Engineer: The target is a Mor transcription activator domain-containing protein from Tistrella, possibly just one domain of it. The site is a mostly helical surface with adjoining loops, and the binder is a helical minibinder of 68 residues.

The target sequence is: MITEPETTQPGAARIAALIGAEATDLLIGSYGGTRRYIPSAGRLTGGHWLSALIGPEAAARFCDAFGPGHLTLPRHPTTRTDRRRLIGIAAGPAHAVAHRFGVTERWVYACRAAVRAARRARA

The starting binder is: SIDDEIFSLAYQLEELSQKKNAKKYEKEYKRLYKRYKKLKKRAKTKRQKRMLKIIKRNLDRFRRKINQ

The predicted pose of the binder on its target:
Amino acid sequence: MITEPETTQPGAARIAALIGAEATDLLIGSYGGTRRYIPSAGRLTGGHWLSALIGPEAAARFCDAFGPGHLTLPRHPTTRTDRRRLIGIAAGPAHAVAHRFGVTERWVYACRAAVRAARRARA
Amino acid sequence: SIDDEIFSLAYQLEELSQKKNAKKYEKEYKRLYKRYKKLKKRAKTKRQKRMLKIIKRNLDRFRRKINQ
Repeated sequence: MITEPETTQPGAARIAALIGAEATDLLIGSYGGTRRYIPSAGRLTGGHWLSALIGPEAAARFCDAFGPGHLTLPRHPTTRTDRRRLIGIAAGPAHAVAHRFGVTERWVYACRAAVRAARRARA
Repeated sequence: SIDDEIFSLAYQLEELSQKKNAKKYEKEYKRLYKRYKKLKKRAKTKRQKRMLKIIKRNLDRFRRKINQ
């Protein structure tokens, strides 16, 4: 079943206005294109992944603006993040990486092989 | 790219920060801190340096949990 998104995909510029360009780049570079539940600021804990990624002050501002509810984080619009490279260096079992990025396990293995090949080719 | 390596470091540190007993992960913390230092030397733009500043604060936050 496909449900309607509650919060649309906010643009990177709107996010950057709230938390700054650098925190936005980290958030989008790490989680861009994924759908995440965002708590209200009052429910945000210091152990929450958002706090751990961008710091508690930026996380609180983000949650105040976009929570509570689910939202889809924008893809990185200005950094040409090679999604294949991000998948290939991601830690964890291949099925978890596949789920995180919305790809097949076969693709995760292919991305990892490409990273290994690139490492062998470097001086 | 250096940007990709910065994003990967931030992600791995976030994953590490989700672990309960931080003291169990001092070796992993040290490995991430070494990567941070290498990236700090390689960073060229103000944007890259500021992203690494955020990561440094989060590394220090995790280090404090280890020391508790």

What are the comparisons based on?

Analyst: Every structure and outcome here is computed by a model that assesses predicted interfaces, so nothing is measured. Each trial makes one replacement in the parent sequence, the best binder so far, and is compared with it.

Engineer: Take A10I, in the binder's first helix. Ala10 only grazes target Leu26, Ser30 and Leu53. What does isoleucine do?

Analyst: It is predicted to be very damaging, and the model cannot place the variant reliably. The gap probably suits a methyl group but is too tight for a branched side chain. Ala10 stays.

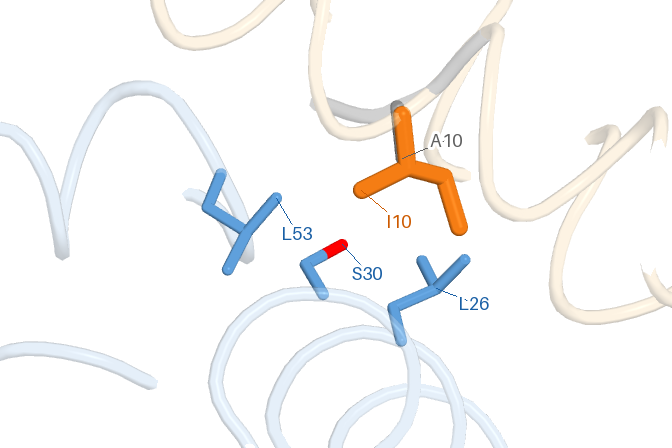
A10I is shown near target Leu26, Ser30 and Leu53, with the old side chain gray, the new one orange and target residues blue. Only one of the repeated predictions is pictured each time, with dashes for its possible hydrogen bonds; the description keeps to bonds found in a majority of the models.

Engineer: What about K65R in helix 3, where Lys65 has no stable contact with the target?

Analyst: It is predicted to be tolerated, with essentially no change. Arginine keeps the positive charge and likewise finds no lasting partner, which may be why. The parent sequence keeps lysine.

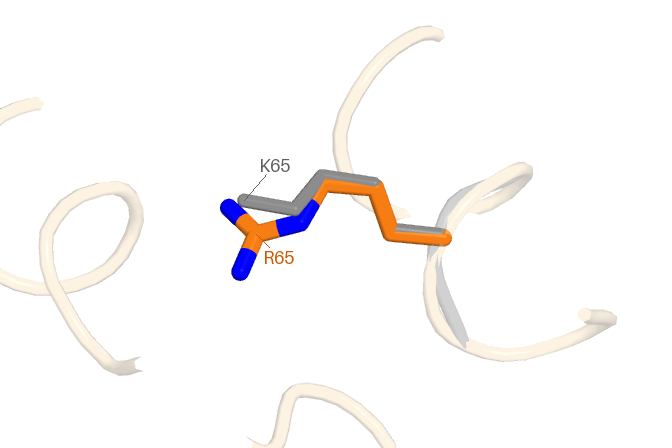
K65R is shown with no target residue close enough to draw.

Engineer: In helix 1, Asp3 rests against target Thr79. How does D3N fare?

Analyst: It comes out far ahead in the prediction and becomes the parent sequence. Asn3 has no persistent target contact, so the contacts don't explain the gain. Removing a negative charge might help, but that is conjecture.

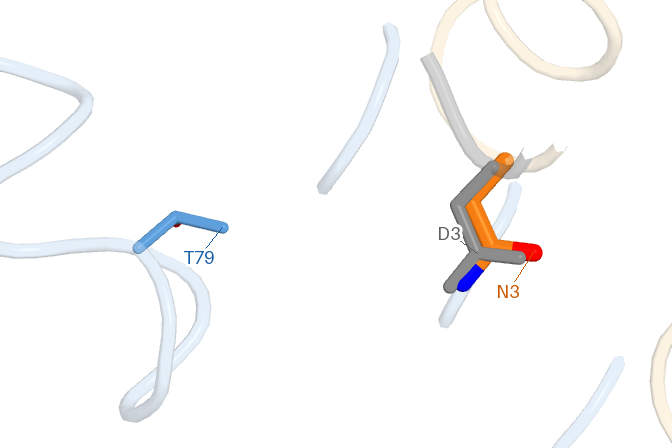
D3N is shown with target Thr79.

Engineer: One turn along, Phe7 lies against target Asp25, Leu26 and Gly29, with a backbone hydrogen bond to Ser30. What happens with F7N?

Analyst: Predicted affinity is much lower, and no dependable binding arrangement emerges. Glycine leaves room on a helix surface for a flat ring, and a small, polar asparagine probably cannot cover that patch. Phe7 is kept.

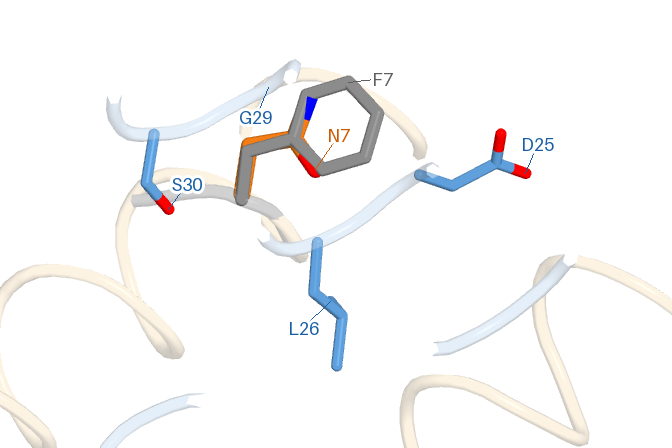
F7N is shown with target Asp25, Leu26, Gly29 and Ser30.

Engineer: Asn58, in helix 3, hydrogen-bonds to the backbone of target Ala52 and Leu53. What does N58M give?

Analyst: A variant far less likely to bind, by the model, so Asn58 remains. Its position on the target is unresolved. Methionine lacks the amide that makes those bonds, and would presumably leave the target's backbone groups without a partner.

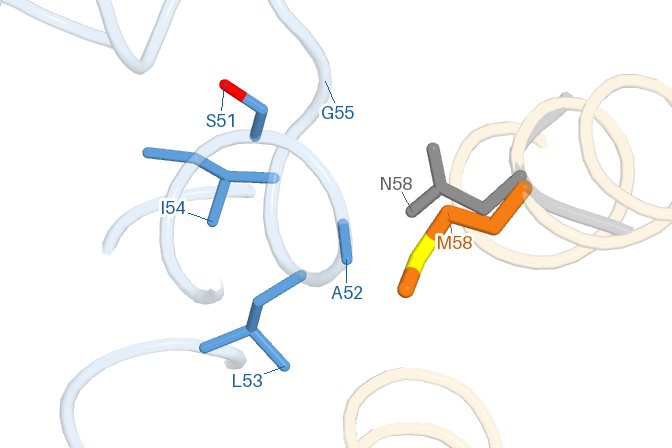
N58M is shown beside the target stretch from Ser51 to Gly55.

Engineer: On the same helix, Met51 touches target Glu22, Asp25 and Leu26. How about M51R?

Analyst: It comes out far behind in the prediction and is dropped, with no trustworthy complex to inspect. Despite the two nearby acids, this spot probably calls for nonpolar packing against Leu26 and the acids' carbon atoms, where a charge would be costly to bury.

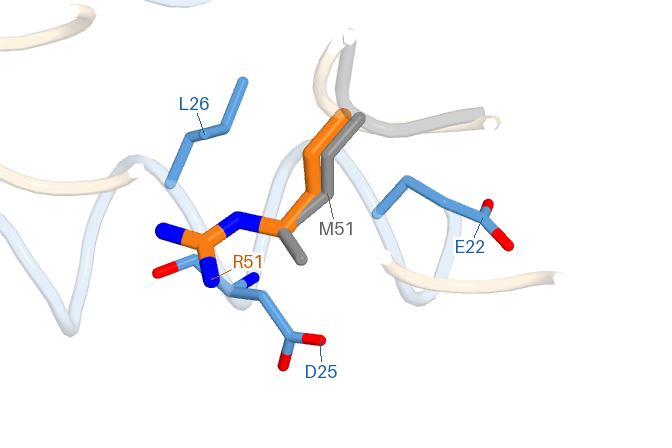
M51R is shown with target Glu22, Asp25 and Leu26.

Engineer: And M51F, putting a ring where methionine meets those same residues?

Analyst: That is predicted to be severely damaging, and the binder again has no reliable placement. Being hydrophobic seems insufficient: a rigid ring may not fit where a flexible, unbranched chain does. Met51 stays.

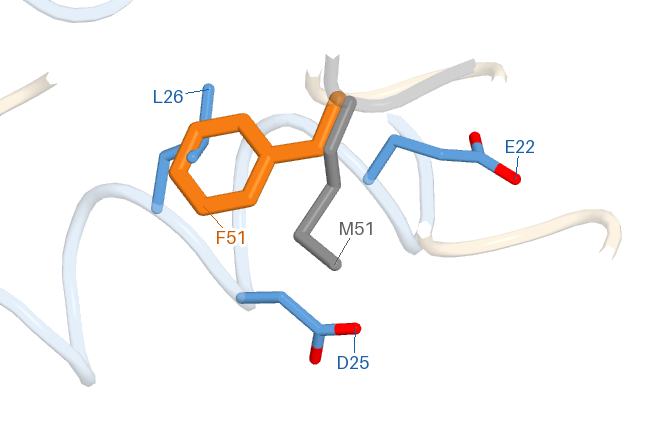
M51F is shown with target Glu22, Asp25 and Leu26.

Engineer: Further along helix 3, Arg61 leans on target Pro56. What is the result of R61L?

Analyst: By the model, binding is much less likely, and the new contacts cannot be assigned. Leucine may lack the reach, or suit an exposed edge poorly, though the proline contact alone hardly explains so large an effect. Arg61 is retained.

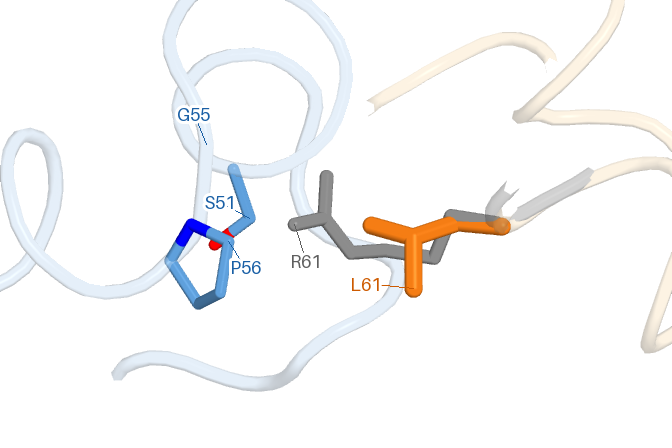
R61L is shown with target Ser51, Gly55 and Pro56.

Engineer: Arg50, also in helix 3, lies against target Glu22 and forms a salt bridge with it. How does R50H compare?

Analyst: Its predicted affinity is far lower, so arginine stays. The model settles on no clear complex. Histidine is shorter and mostly uncharged at neutral pH, so it probably cannot maintain the salt bridge.

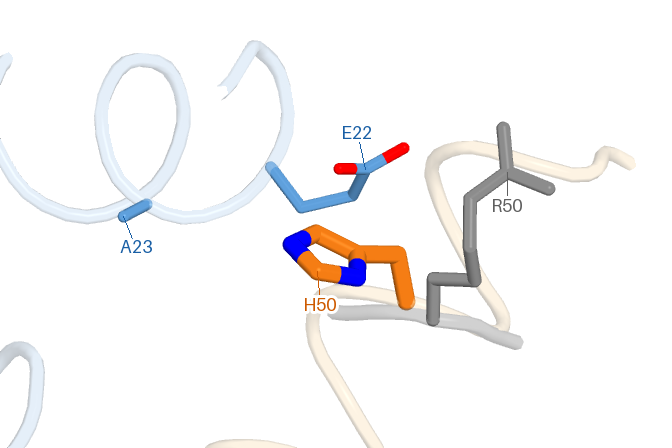
R50H is shown with target Glu22 and Ala23.

Engineer: Back in helix 1, Glu14 hydrogen-bonds to target Tyr31 and touches Trp49, Ala52 and Leu53. What does E14W do?

Analyst: It falls far behind the parent sequence in the prediction and is set aside. The bound arrangement is uncertain. These target neighbors are largely hydrophobic, but tryptophan is probably too bulky for the space between them.

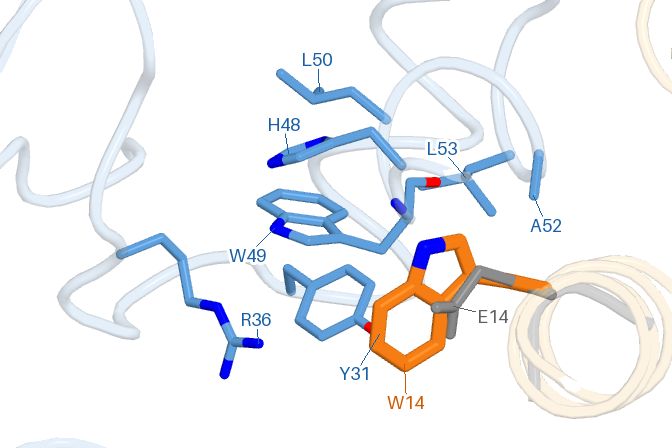
E14W is shown among target residues including Tyr31, Trp49, Ala52 and Leu53.

Engineer: A turn later, Gln18 hydrogen-bonds to the backbone of target Gly47 and contacts Trp49. What about Q18H?

Analyst: The replacement is predicted to be highly damaging, leaving no credible placement. Histidine can form hydrogen bonds too, but its ring may not reach this target loop the way a flexible glutamine does. Gln18 remains.

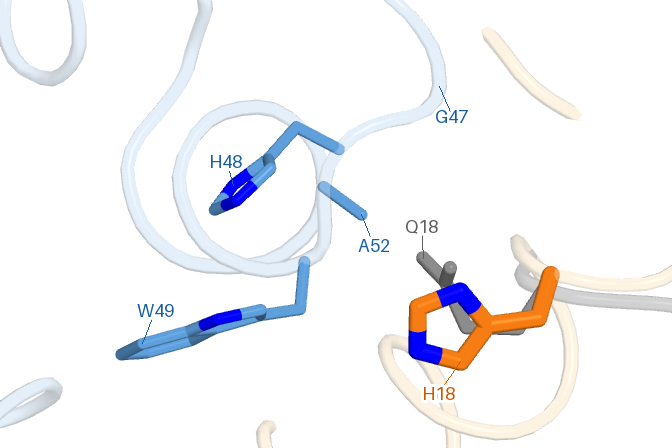
Q18H is shown with target Gly47, His48, Trp49 and Ala52.

Engineer: E14D shortens the glutamate that meets target Tyr31, Trp49, Ala52 and Leu53. How does it fare?

Analyst: Predicted affinity is much higher, and E14D joins D3N in the parent sequence. Asp14 keeps the Tyr31 hydrogen bond, nestles against Tyr31, Trp49 and Leu53, and adds a hydrogen bond to the Leu53 backbone, though it no longer touches Ala52. Elsewhere, binder Phe7 gains contact with target Thr79, while binder Arg61 loses target Pro56. The charge is unchanged, so the shorter side chain probably fits better.

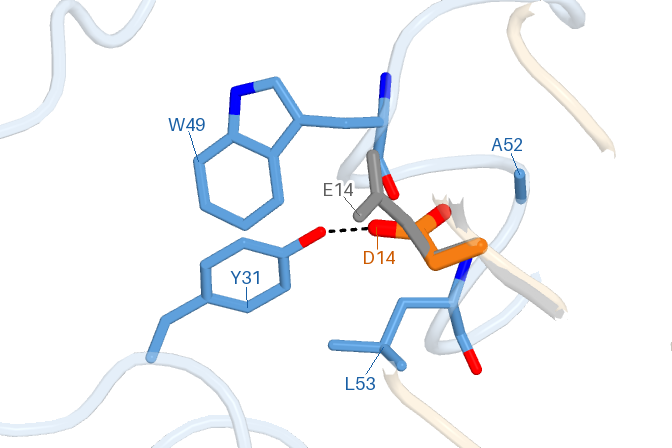
E14D is shown with target Tyr31, Trp49, Ala52 and Leu53.

Engineer: In that parent sequence, Met51 still touches target Glu22, Asp25 and Leu26. What happens with M51L?

Analyst: The variant is far less likely to bind, by the model, and is not kept. Leucine still reaches Glu22 and Leu26 but loses Asp25. Together with the arginine and phenylalanine results, this suggests the spot needs methionine's combination of length, flexibility and nonpolar character.

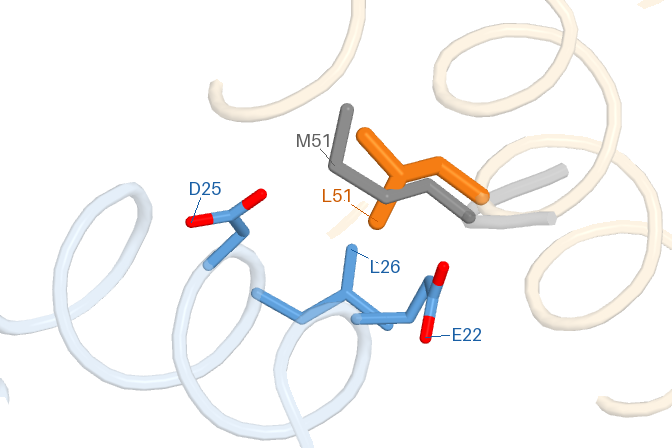
M51L is shown with target Glu22, Asp25 and Leu26.

Engineer: Tyr11, in helix 1, sits against target Ser30 and Tyr31. What does Y11N change?

Analyst: Predicted affinity is lower, so Tyr11 stays. Asparagine only brushes those residues. Binder Phe7 also loses a contact with target His76, and binder Asp14 loses its hydrogen bond to the target Leu53 backbone. The ring probably both covers its own patch and helps seat the helix.

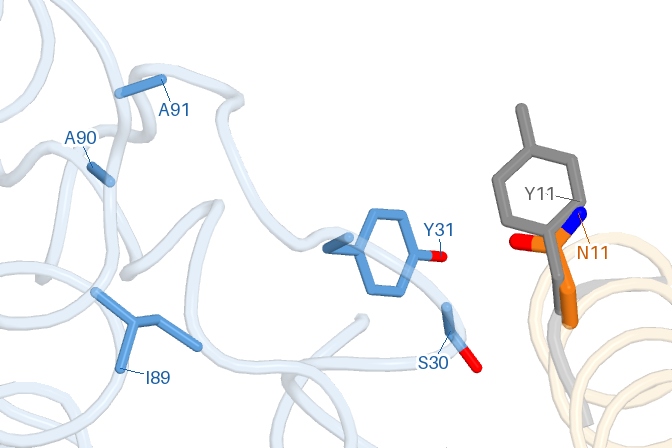
Y11N is shown with target Ser30, Tyr31, Ile89, Ala90 and Ala91.

Engineer: Binder Asp14 touches target Tyr31, Trp49 and Leu53, with hydrogen bonds to Tyr31 and the Leu53 backbone. How about D14A?

Analyst: It is predicted to be advantageous and becomes the parent sequence. Alanine gives up those hydrogen bonds but fits against Tyr31, Trp49, Ala52 and Leu53. Binder Gln18 gains contact with target His48, binder Ile54 with the target's own Ile54, and binder Asn58 with target Ala52, while binder Phe7 loses target Thr79.

The predicted order at position 14 is thus alanine, aspartate, glutamate, tryptophan. A small side chain probably lets the helices sit closer, and alanine also avoids burying a charge among hydrophobic neighbors.

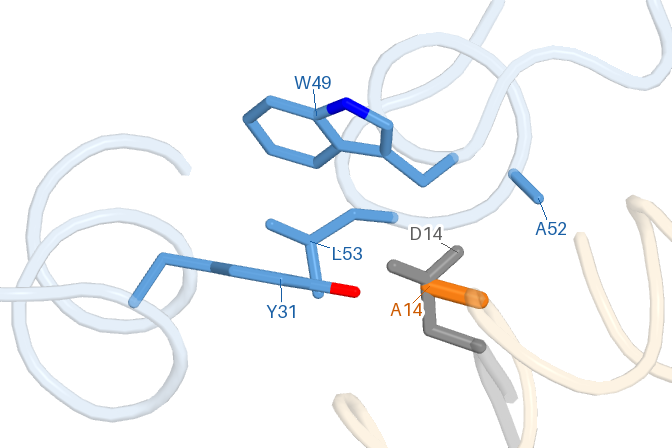
D14A is shown with target Tyr31, Trp49, Ala52 and Leu53.

Engineer: Tyr29, in the binder's second helix, has no consistent contact with the target. What does Y29W do?

Analyst: It comes out behind in the prediction and is not carried forward. Trp29 makes no lasting target contact either. Binder Glu5 now touches target Ile89, and binder Ser8 touches target Leu86 and hydrogen-bonds to its backbone. Those gains don't explain the decline; the larger ring may disturb how the binder's own helices fit together.

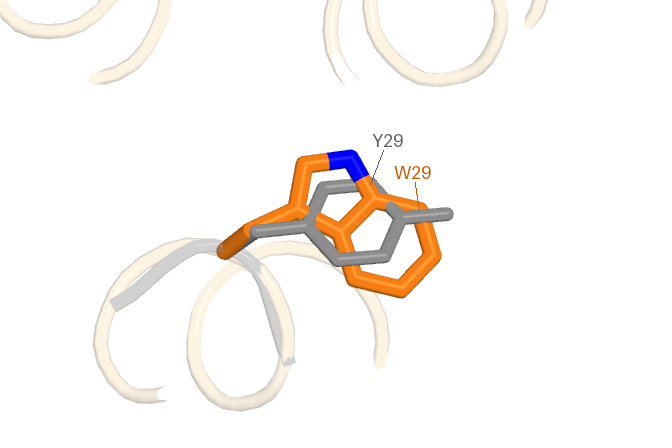
Y29W is shown with no target residue close enough to draw.

Engineer: Which design ranks best overall?

Analyst: The one carrying D3N and E14A relative to the start. Its predicted affinity is far higher than the starting binder's, and the model is confident about its interface.

Its sequence is: SINDEIFSLAYQLAELSQKKNAKKYEKEYKRLYKRYKKLKKRAKTKRQKRMLKIIKRNLDRFRRKINQ

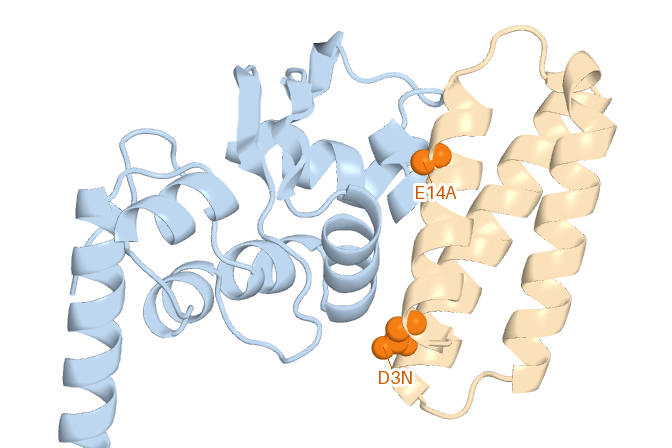
The whole final complex is shown with the target pale blue, the binder pale orange and the side chains that differ from the start as orange spheres.

Engineer: So what does this target want from a binder?

Analyst: The predictions favor a close-fitting face built from helices 1 and 3. On helix 1, that means aromatic rings at positions 7 and 11, over target Leu26 and Gly29 and against target Tyr31 respectively. It also means small side chains at 10 and 14, glutamine at 18 beside target His48 and Trp49, and asparagine rather than aspartate at 3.

On helix 3, they favor Arg50 pairing with target Glu22, a flexible Met51 across target Glu22, Asp25 and Leu26, Asn58 bonding to the target backbone, and Arg61 by target Pro56. Binder Ile54 and Ile55 also cover target Leu26, binder Arg47 pairs with target Asp25, and binder Glu15 hydrogen-bonds to target Tyr31, though no trial tests these positions.

The predictions argue against bulk at 10 or 14, asparagine in place of the interface rings, and swapping the polar residues at 18, 50, 58 or 61 for side chains of different reach or bonding ability. At position 51, even a replacement as conservative as leucine is predicted to be very damaging.